Nanobody edits against a bacterial carboxymuconolactone decarboxylase family protein

Target sequence: MSLDAVKLGKDILAALSGSLTEKWPDVKDYGEAEAKKLAQTLVMIATLKATGKINKEQAELHLEMQKNATRMVLMTIEGLGVLSAEAAINSALSAVKDNVNTEIGFTLL

Starting nanobody (both chains numbered sequentially): EVQLVESGGGLVQPGGSLRLSCAASDYIGSFLFVGWYRQAPGKGREFVAAIHGDGRTRYADSVKGRFTISRDNSKNTVYLQMNSLRAEDTAVYYCAAFDYDSLSSDYWGQGTQVTVSS

Computed backbone of the complex, before any changes:
Amino acid sequence: MSLDAVKLGKDILAALSGSLTEKWPDVKDYGEAEAKKLAQTLVMIATLKATGKINKEQAELHLEMQKNATRMVLMTIEGLGVLSAEAAINSALSAVKDNVNTEIGFTLL
Amino acid sequence: EVQLVESGGGLVQPGGSLRLSCAASDYIGSFLFVGWYRQAPGKGREFVAAIHGDGRTRYADSVKGRFTISRDNSKNTVYLQMNSLRAEDTAVYYCAAFDYDSLSSDYWGQGTQVTVSS
Repeated sequence: MSLDAVKLGKDILAALSGSLTEKWPDVKDYGEAEAKKLAQTLVMIATLKATGKINKEQAELHLEMQKNATRMVLMTIEGLGVLSAEAAINSALSAVKDNVNTEIGFTLL
Repeated sequence: EVQLVESGGGLVQPGGSLRLSCAASDYIGSFLFVGWYRQAPGKGREFVAAIHGDGRTRYADSVKGRFTISRDNSKNTVYLQMNSLRAEDTAVYYCAAFDYDSLSSDYWGQGTQVTVSS
């Protein structure tokens, strides 16, 4: 079974909204877009790893690049600092970690 | 299209209680979350409380321990029980529902006035 980007995106979005509930009316469009990007990155990693196109270190780099991009987007939101943005991202990825790690065959999240 | 209607506001003395209701025209269990926000005259919108699709609740620090959000799916209604009310709780209270996916839209009620005054 492969990862479903739509389902991952929804699970990540739900977890992000939990971390960012207070500011959600101001941030929801960013949150939805970033949840989709994180999900698409995870699906890409799983596909490339399964077909032997990347190794574990490359998979970690792809993830870190997207996490950093998402952090910078969230930091454009008034009142949201780097630690809060990072915590929200990590909490959201934790919500999908078992599914993702099982599918790709190693601990990425 | 989902319509939200708030009710239960009114005038109350400090220390009093009110229960706000937010009735939805569609099933509320499918939303990402339903929340209450408030706005006092001349101030920005402030988060009060939310209940997520999985049942988890969130509260602003200023209302923790005094307000309780709950949901009755059979009545498509979210409630905000407000106890130990203070003058600073005076505001128009809005119910909002936030959907999933890319076609999601914000649904907001028209608001209900809560006034805490001696």

All structures and binding outcomes here were computed rather than measured.

Upon F98Y, in the nanobody's CDR3, the complex was predicted to form less readily. F98 had rested against target W24, P25 and K28. Tyrosine lost P25, and framework R45 lost both its P25 contact and its salt bridge to target D26. The added hydroxyl may have fitted poorly on this largely nonpolar patch. The starting design remained the current lead.

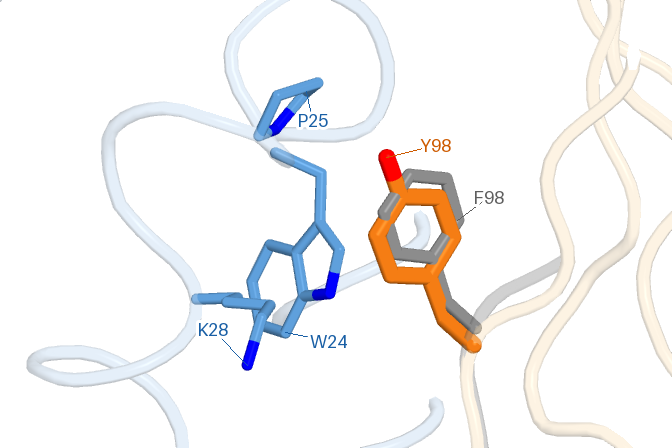
F98Y beside target W24, P25 and K28, with the old side chain gray, the new one orange and target residues blue. The close-ups each come from a single predicted structure, whose polar contacts are dashed; the description keeps to bonds found in a majority of the models.

D106F, also in CDR3, appeared highly detrimental to predicted binding. D106 had lain against target K28 and formed a salt bridge with it, whereas the variant had no reliable docked position. A bulky, uncharged ring was presumably a poor partner for that lysine.

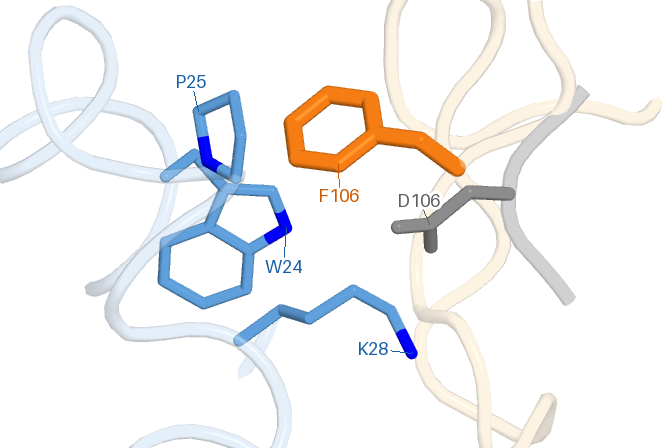
D106F laid onto the earlier design's pose, near target W24, P25 and K28.

In simulations, the L32T/S102T/D106T variant was predicted to bind far less favorably than the current lead and could not be placed with confidence. Originally, L32 in CDR1 had touched target L13, A14 and W24, the S102 backbone had hydrogen-bonded to target E32, and D106 had paired with K28. Losing hydrophobic bulk and a charge together could have been costly, but the effects could not be separated.

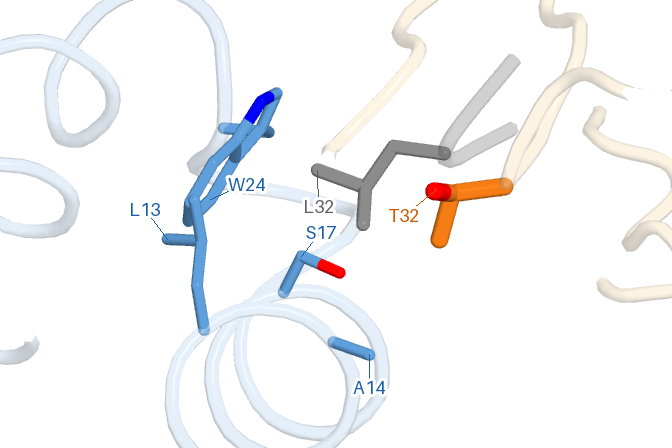
L32T with target L13, A14, S17 and W24.

The modeled complex suggested that L32F/S102G/S104G loosened binding. F32 kept target L13 and A14 but lost W24, and G102 only grazed target E32. Position 104, previously just brushing target K28, gained backbone hydrogen bonds to K28 and E32, while the nanobody's D106 lost its salt bridge. The losses apparently outweighed the new bonds.

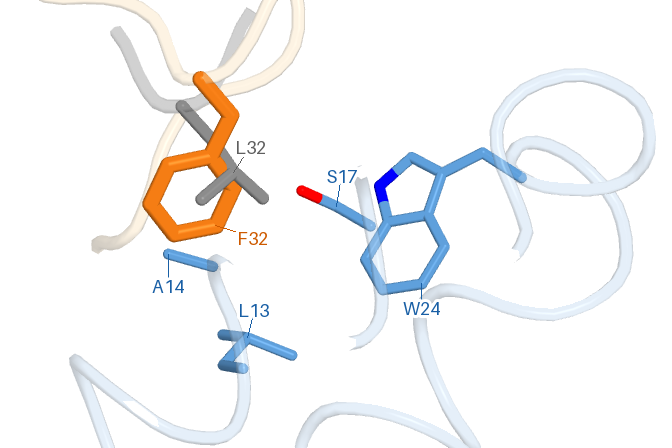
L32F with target L13, A14, S17 and W24.

After D101H, the nanobody was expected to bind about as before. Both aspartate and histidine had only marginal contact with target E32, so this CDR3 side chain probably contributed little. The edit was not kept.

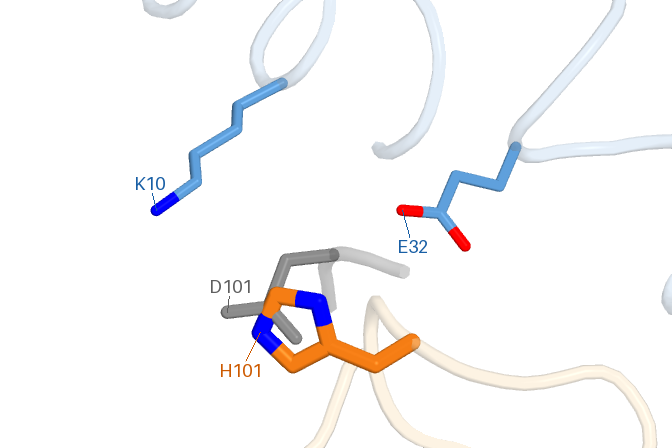
D101H near target K10 and E32.

The F33L/F98Q/L103H variant was predicted to bind much worse, and its placement was uncertain. F33 in CDR1 had covered target S17, T21 and W24, and F98 had met W24 too, while L103 hardly reached target E32. Removing both rings from around the tryptophan was a plausible cause, though no edit was isolated.

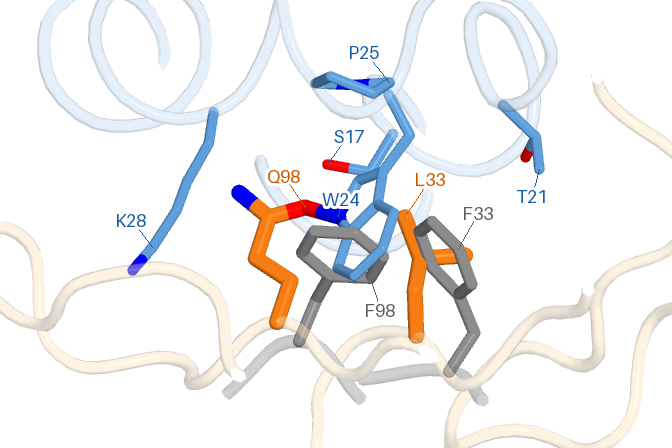
F98Q and F33L with target S17, T21, W24, P25 and K28.

Upon F98V, the modeled complex formed less readily. Valine retained target W24 but no longer reached P25 or K28. Elsewhere, nanobody Y100 gained a hydrogen bond to target D11 and L103 met K10, but the nanobody's L32, R45 and F47 lost contact with target L13, D26 and T21, respectively. Together with the tyrosine result, this suggested that the site favored a large, fully nonpolar side chain.

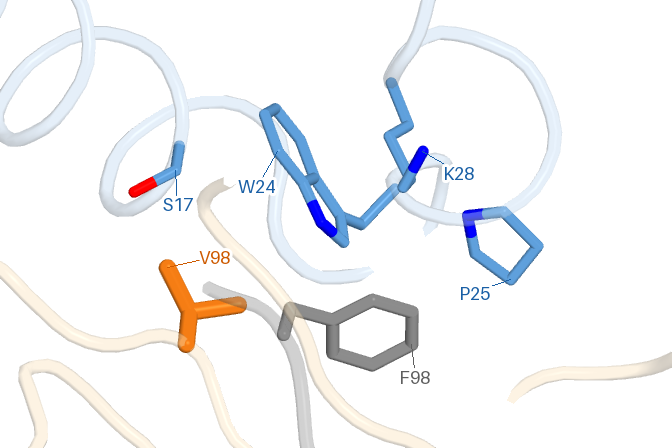
F98V with target S17, W24, P25 and K28.

A50Y, in CDR2, appeared very damaging to computed binding. The alanine had only skimmed target T21, yet the tyrosine variant yielded no trustworthy pose. There may have been no room for a ring where the nanobody's F33, Y37, F47 and H52 already surrounded that threonine.

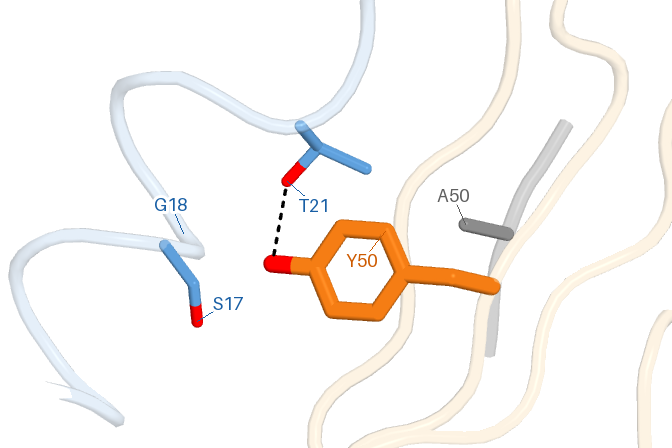
A50Y with target S17, G18 and T21.

In simulations, the L32A/F98I/Y100R candidate was computed to bind far less favorably than the current lead, without a dependable arrangement. The edits shrank both the leucine against target L13, A14 and W24 and the ring against W24, P25 and K28. They also put a positive charge where Y100 had leaned on target K10. Reduced packing, repulsion or both could have been responsible.

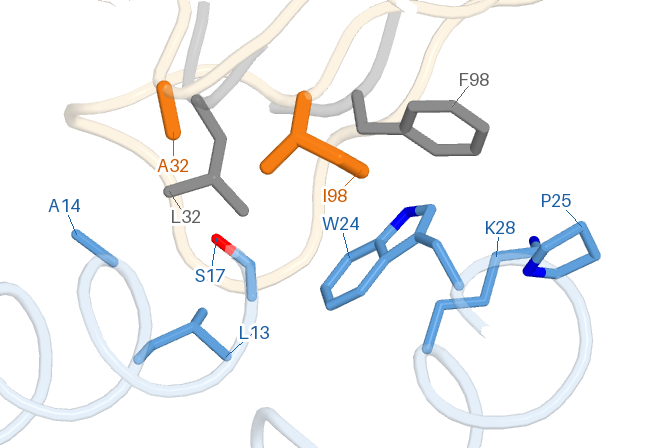
F98I and L32A with target L13, A14, S17, W24, P25 and K28.

The modeled complex suggested that R58E, in CDR2, weakened binding. Arginine had hydrogen-bonded to the backbone of target G18 and rested on T21. Glutamate bonded to T21 instead, and nanobody H52 gained packing there, while Y100 came away from target K10. A backbone carbonyl needs a hydrogen-bond donor, which glutamate could not supply, and that may explain the decline.

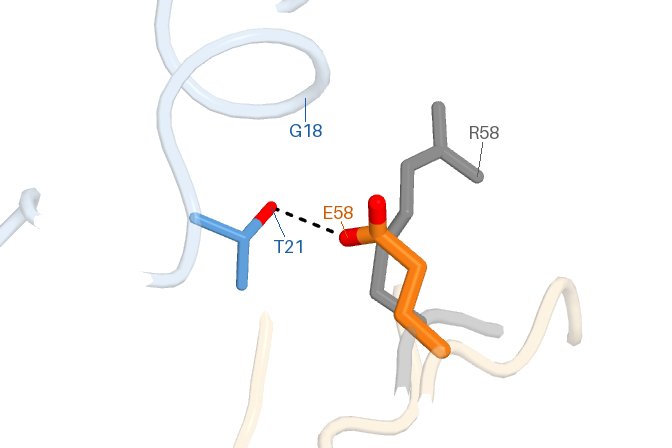
R58E with target G18 and T21.

After F33L/F98D/Y100E, the nanobody was expected to bind much more loosely, and no convincing pose emerged. This candidate stripped away aromatic rings that had contacted target S17, T21, W24, P25, K28 and K10. Even with lysines nearby, the acids apparently could not make up for that lost surface.

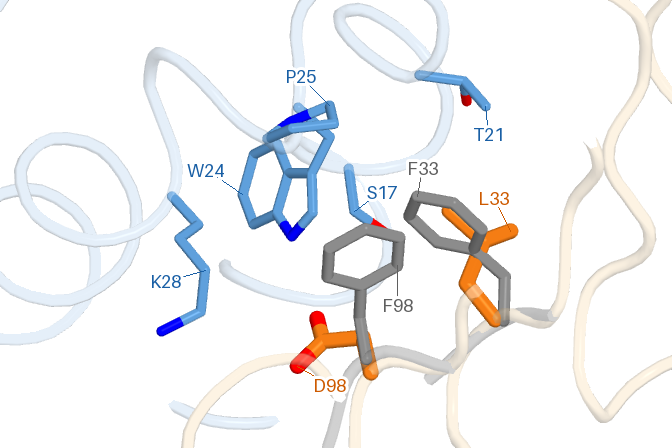
F98D and F33L laid onto the earlier design's pose, near target S17, T21, W24, P25 and K28.

The L32V/F33Y/F98M variant was predicted to bind far worse. Y33 preserved the phenylalanine's contacts, but V32 held only target A14, and M98 left W24, P25 and K28 for L13. Nanobody F47 and R58 also lost their packing on target T21. New contacts from H52, Y100 and L103 to target G18, D11 and K10 did not compensate. Poorer coverage of W24 again seemed a likely contributor.

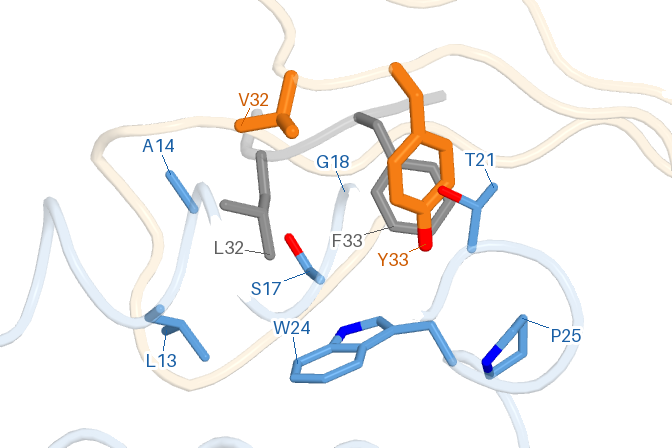
F33Y and L32V with target L13, A14, S17, G18, T21, W24 and P25.

Upon R58K/L103D/D106E, the complex was predicted to form more readily, and this candidate became the current lead. K58, a donor like arginine, kept the bond to the target G18 backbone and packed against G18 instead of T21. D103 had no persistent contact, where leucine had made little. E106 still lay against target K28 but without the salt bridge, and nanobody R45 lost target P25. These contacts did not explain the gain, and no single edit could be credited.

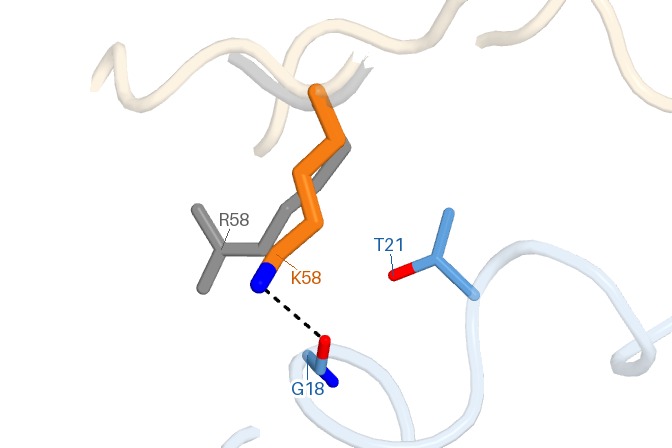
R58K with target G18 and T21.

S102L appeared beneficial to predicted binding and was carried forward. In the current lead, S102 had no stable contact. Leucine reached target G9, K10, L13 and K36, while nanobody L32 picked up S17 and W24, and H52 picked up S17. The larger hydrophobic side chain probably filled unused space between the target's helices, against L13 and the nonpolar stems of the lysines.

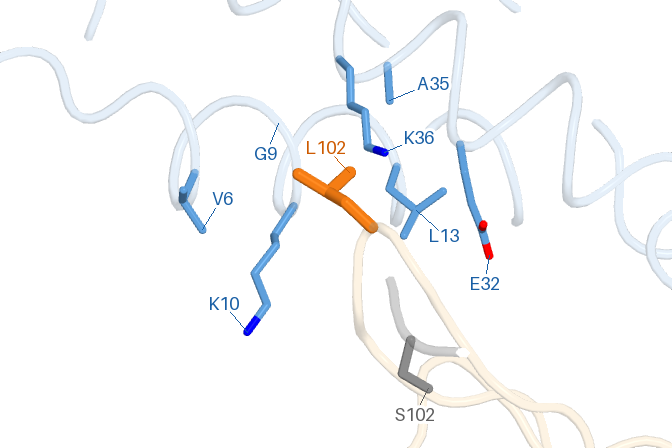
S102L among target V6, G9, K10, L13, E32, A35 and K36, with the old binder laid onto the new pose.

In simulations, the S104G variant was predicted to bind more favorably than the current lead and replaced it. By then, S104 was hydrogen-bonding to target K28 and E32 through both backbone and side chain. Glycine kept only the backbone bonds, and nanobody L102 lost target K10, so added contacts were not the explanation. Glycine may have let the loop make those bonds with less strain. Its earlier appearance in a candidate predicted to be weaker had been confounded by the accompanying edits.

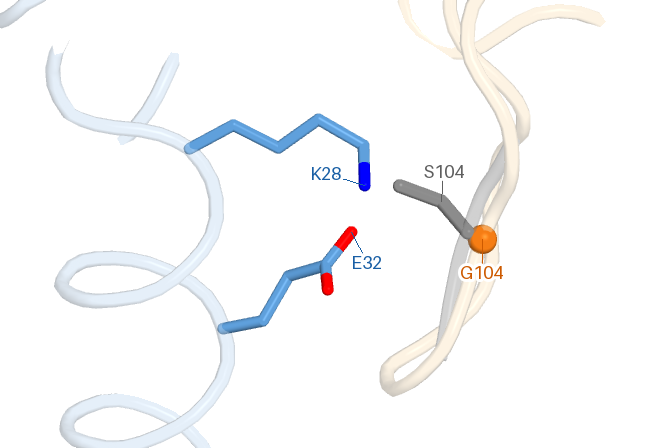
S104G with target K28 and E32.

The modeled complex suggested that Y100L left binding about unchanged. Y100 had hydrogen-bonded with target K10 and packed against K10 and A14. Leucine retained only the K10 packing, and nanobody D103 lost a salt bridge it had by then formed with target K36. Those interactions may have been worth little at an exposed edge. The edit was not adopted.

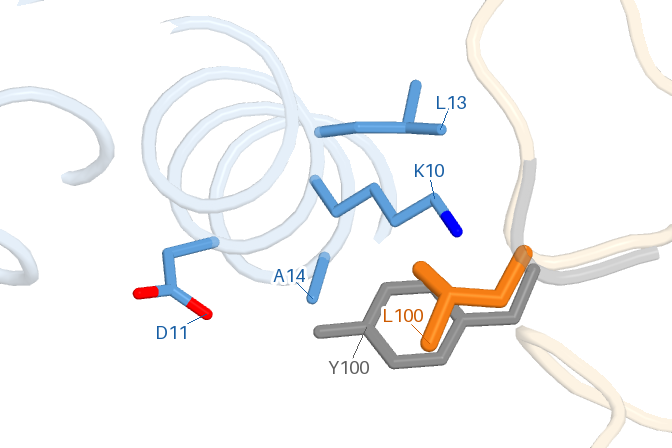
Y100L with target K10, D11, L13 and A14.

The best design overall carried R58K/S102L/L103D/S104G/D106E. It was predicted to bind far better than the start, with a confidently modeled interface.

Final sequence: EVQLVESGGGLVQPGGSLRLSCAASDYIGSFLFVGWYRQAPGKGREFVAAIHGDGRTKYADSVKGRFTISRDNSKNTVYLQMNSLRAEDTAVYYCAAFDYDLDGSEYWGQGTQVTVSS

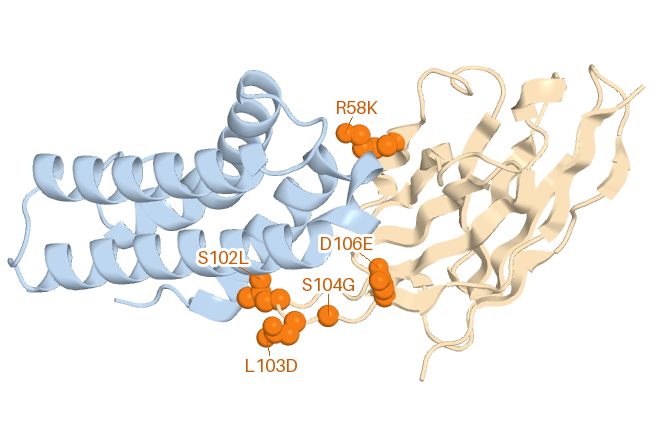
The final complex, with the target pale blue, the nanobody pale orange and side chains differing from the start as orange spheres.

Overall, the predictions favored hydrophobic coverage of the target's helical face around L13, T21, W24 and P25. Nanobody L32, F33 and F98 surrounded W24, supported by framework Y37, F47 and W108 on the neighboring T21 to P25 stretch. The evidence was clearest for phenylalanine at 98, since 32 and 33 were only edited in combinations. Leucine at 102 extended the coverage toward target G9, L13 and K36.

Around that core, the models favored a donor such as lysine or arginine at 58 for the target G18 backbone, and glycine at 104 for backbone bonds to K28 and E32. The final design also had acids at 103 and 106 beside target K36 and K28, although their salt bridges seemed dispensable. Positions 100 and 101 tolerated leucine and histidine, respectively. The predictions argued against bulky rings at 50 or 106, an acid at 58, and smaller or more polar side chains at 98.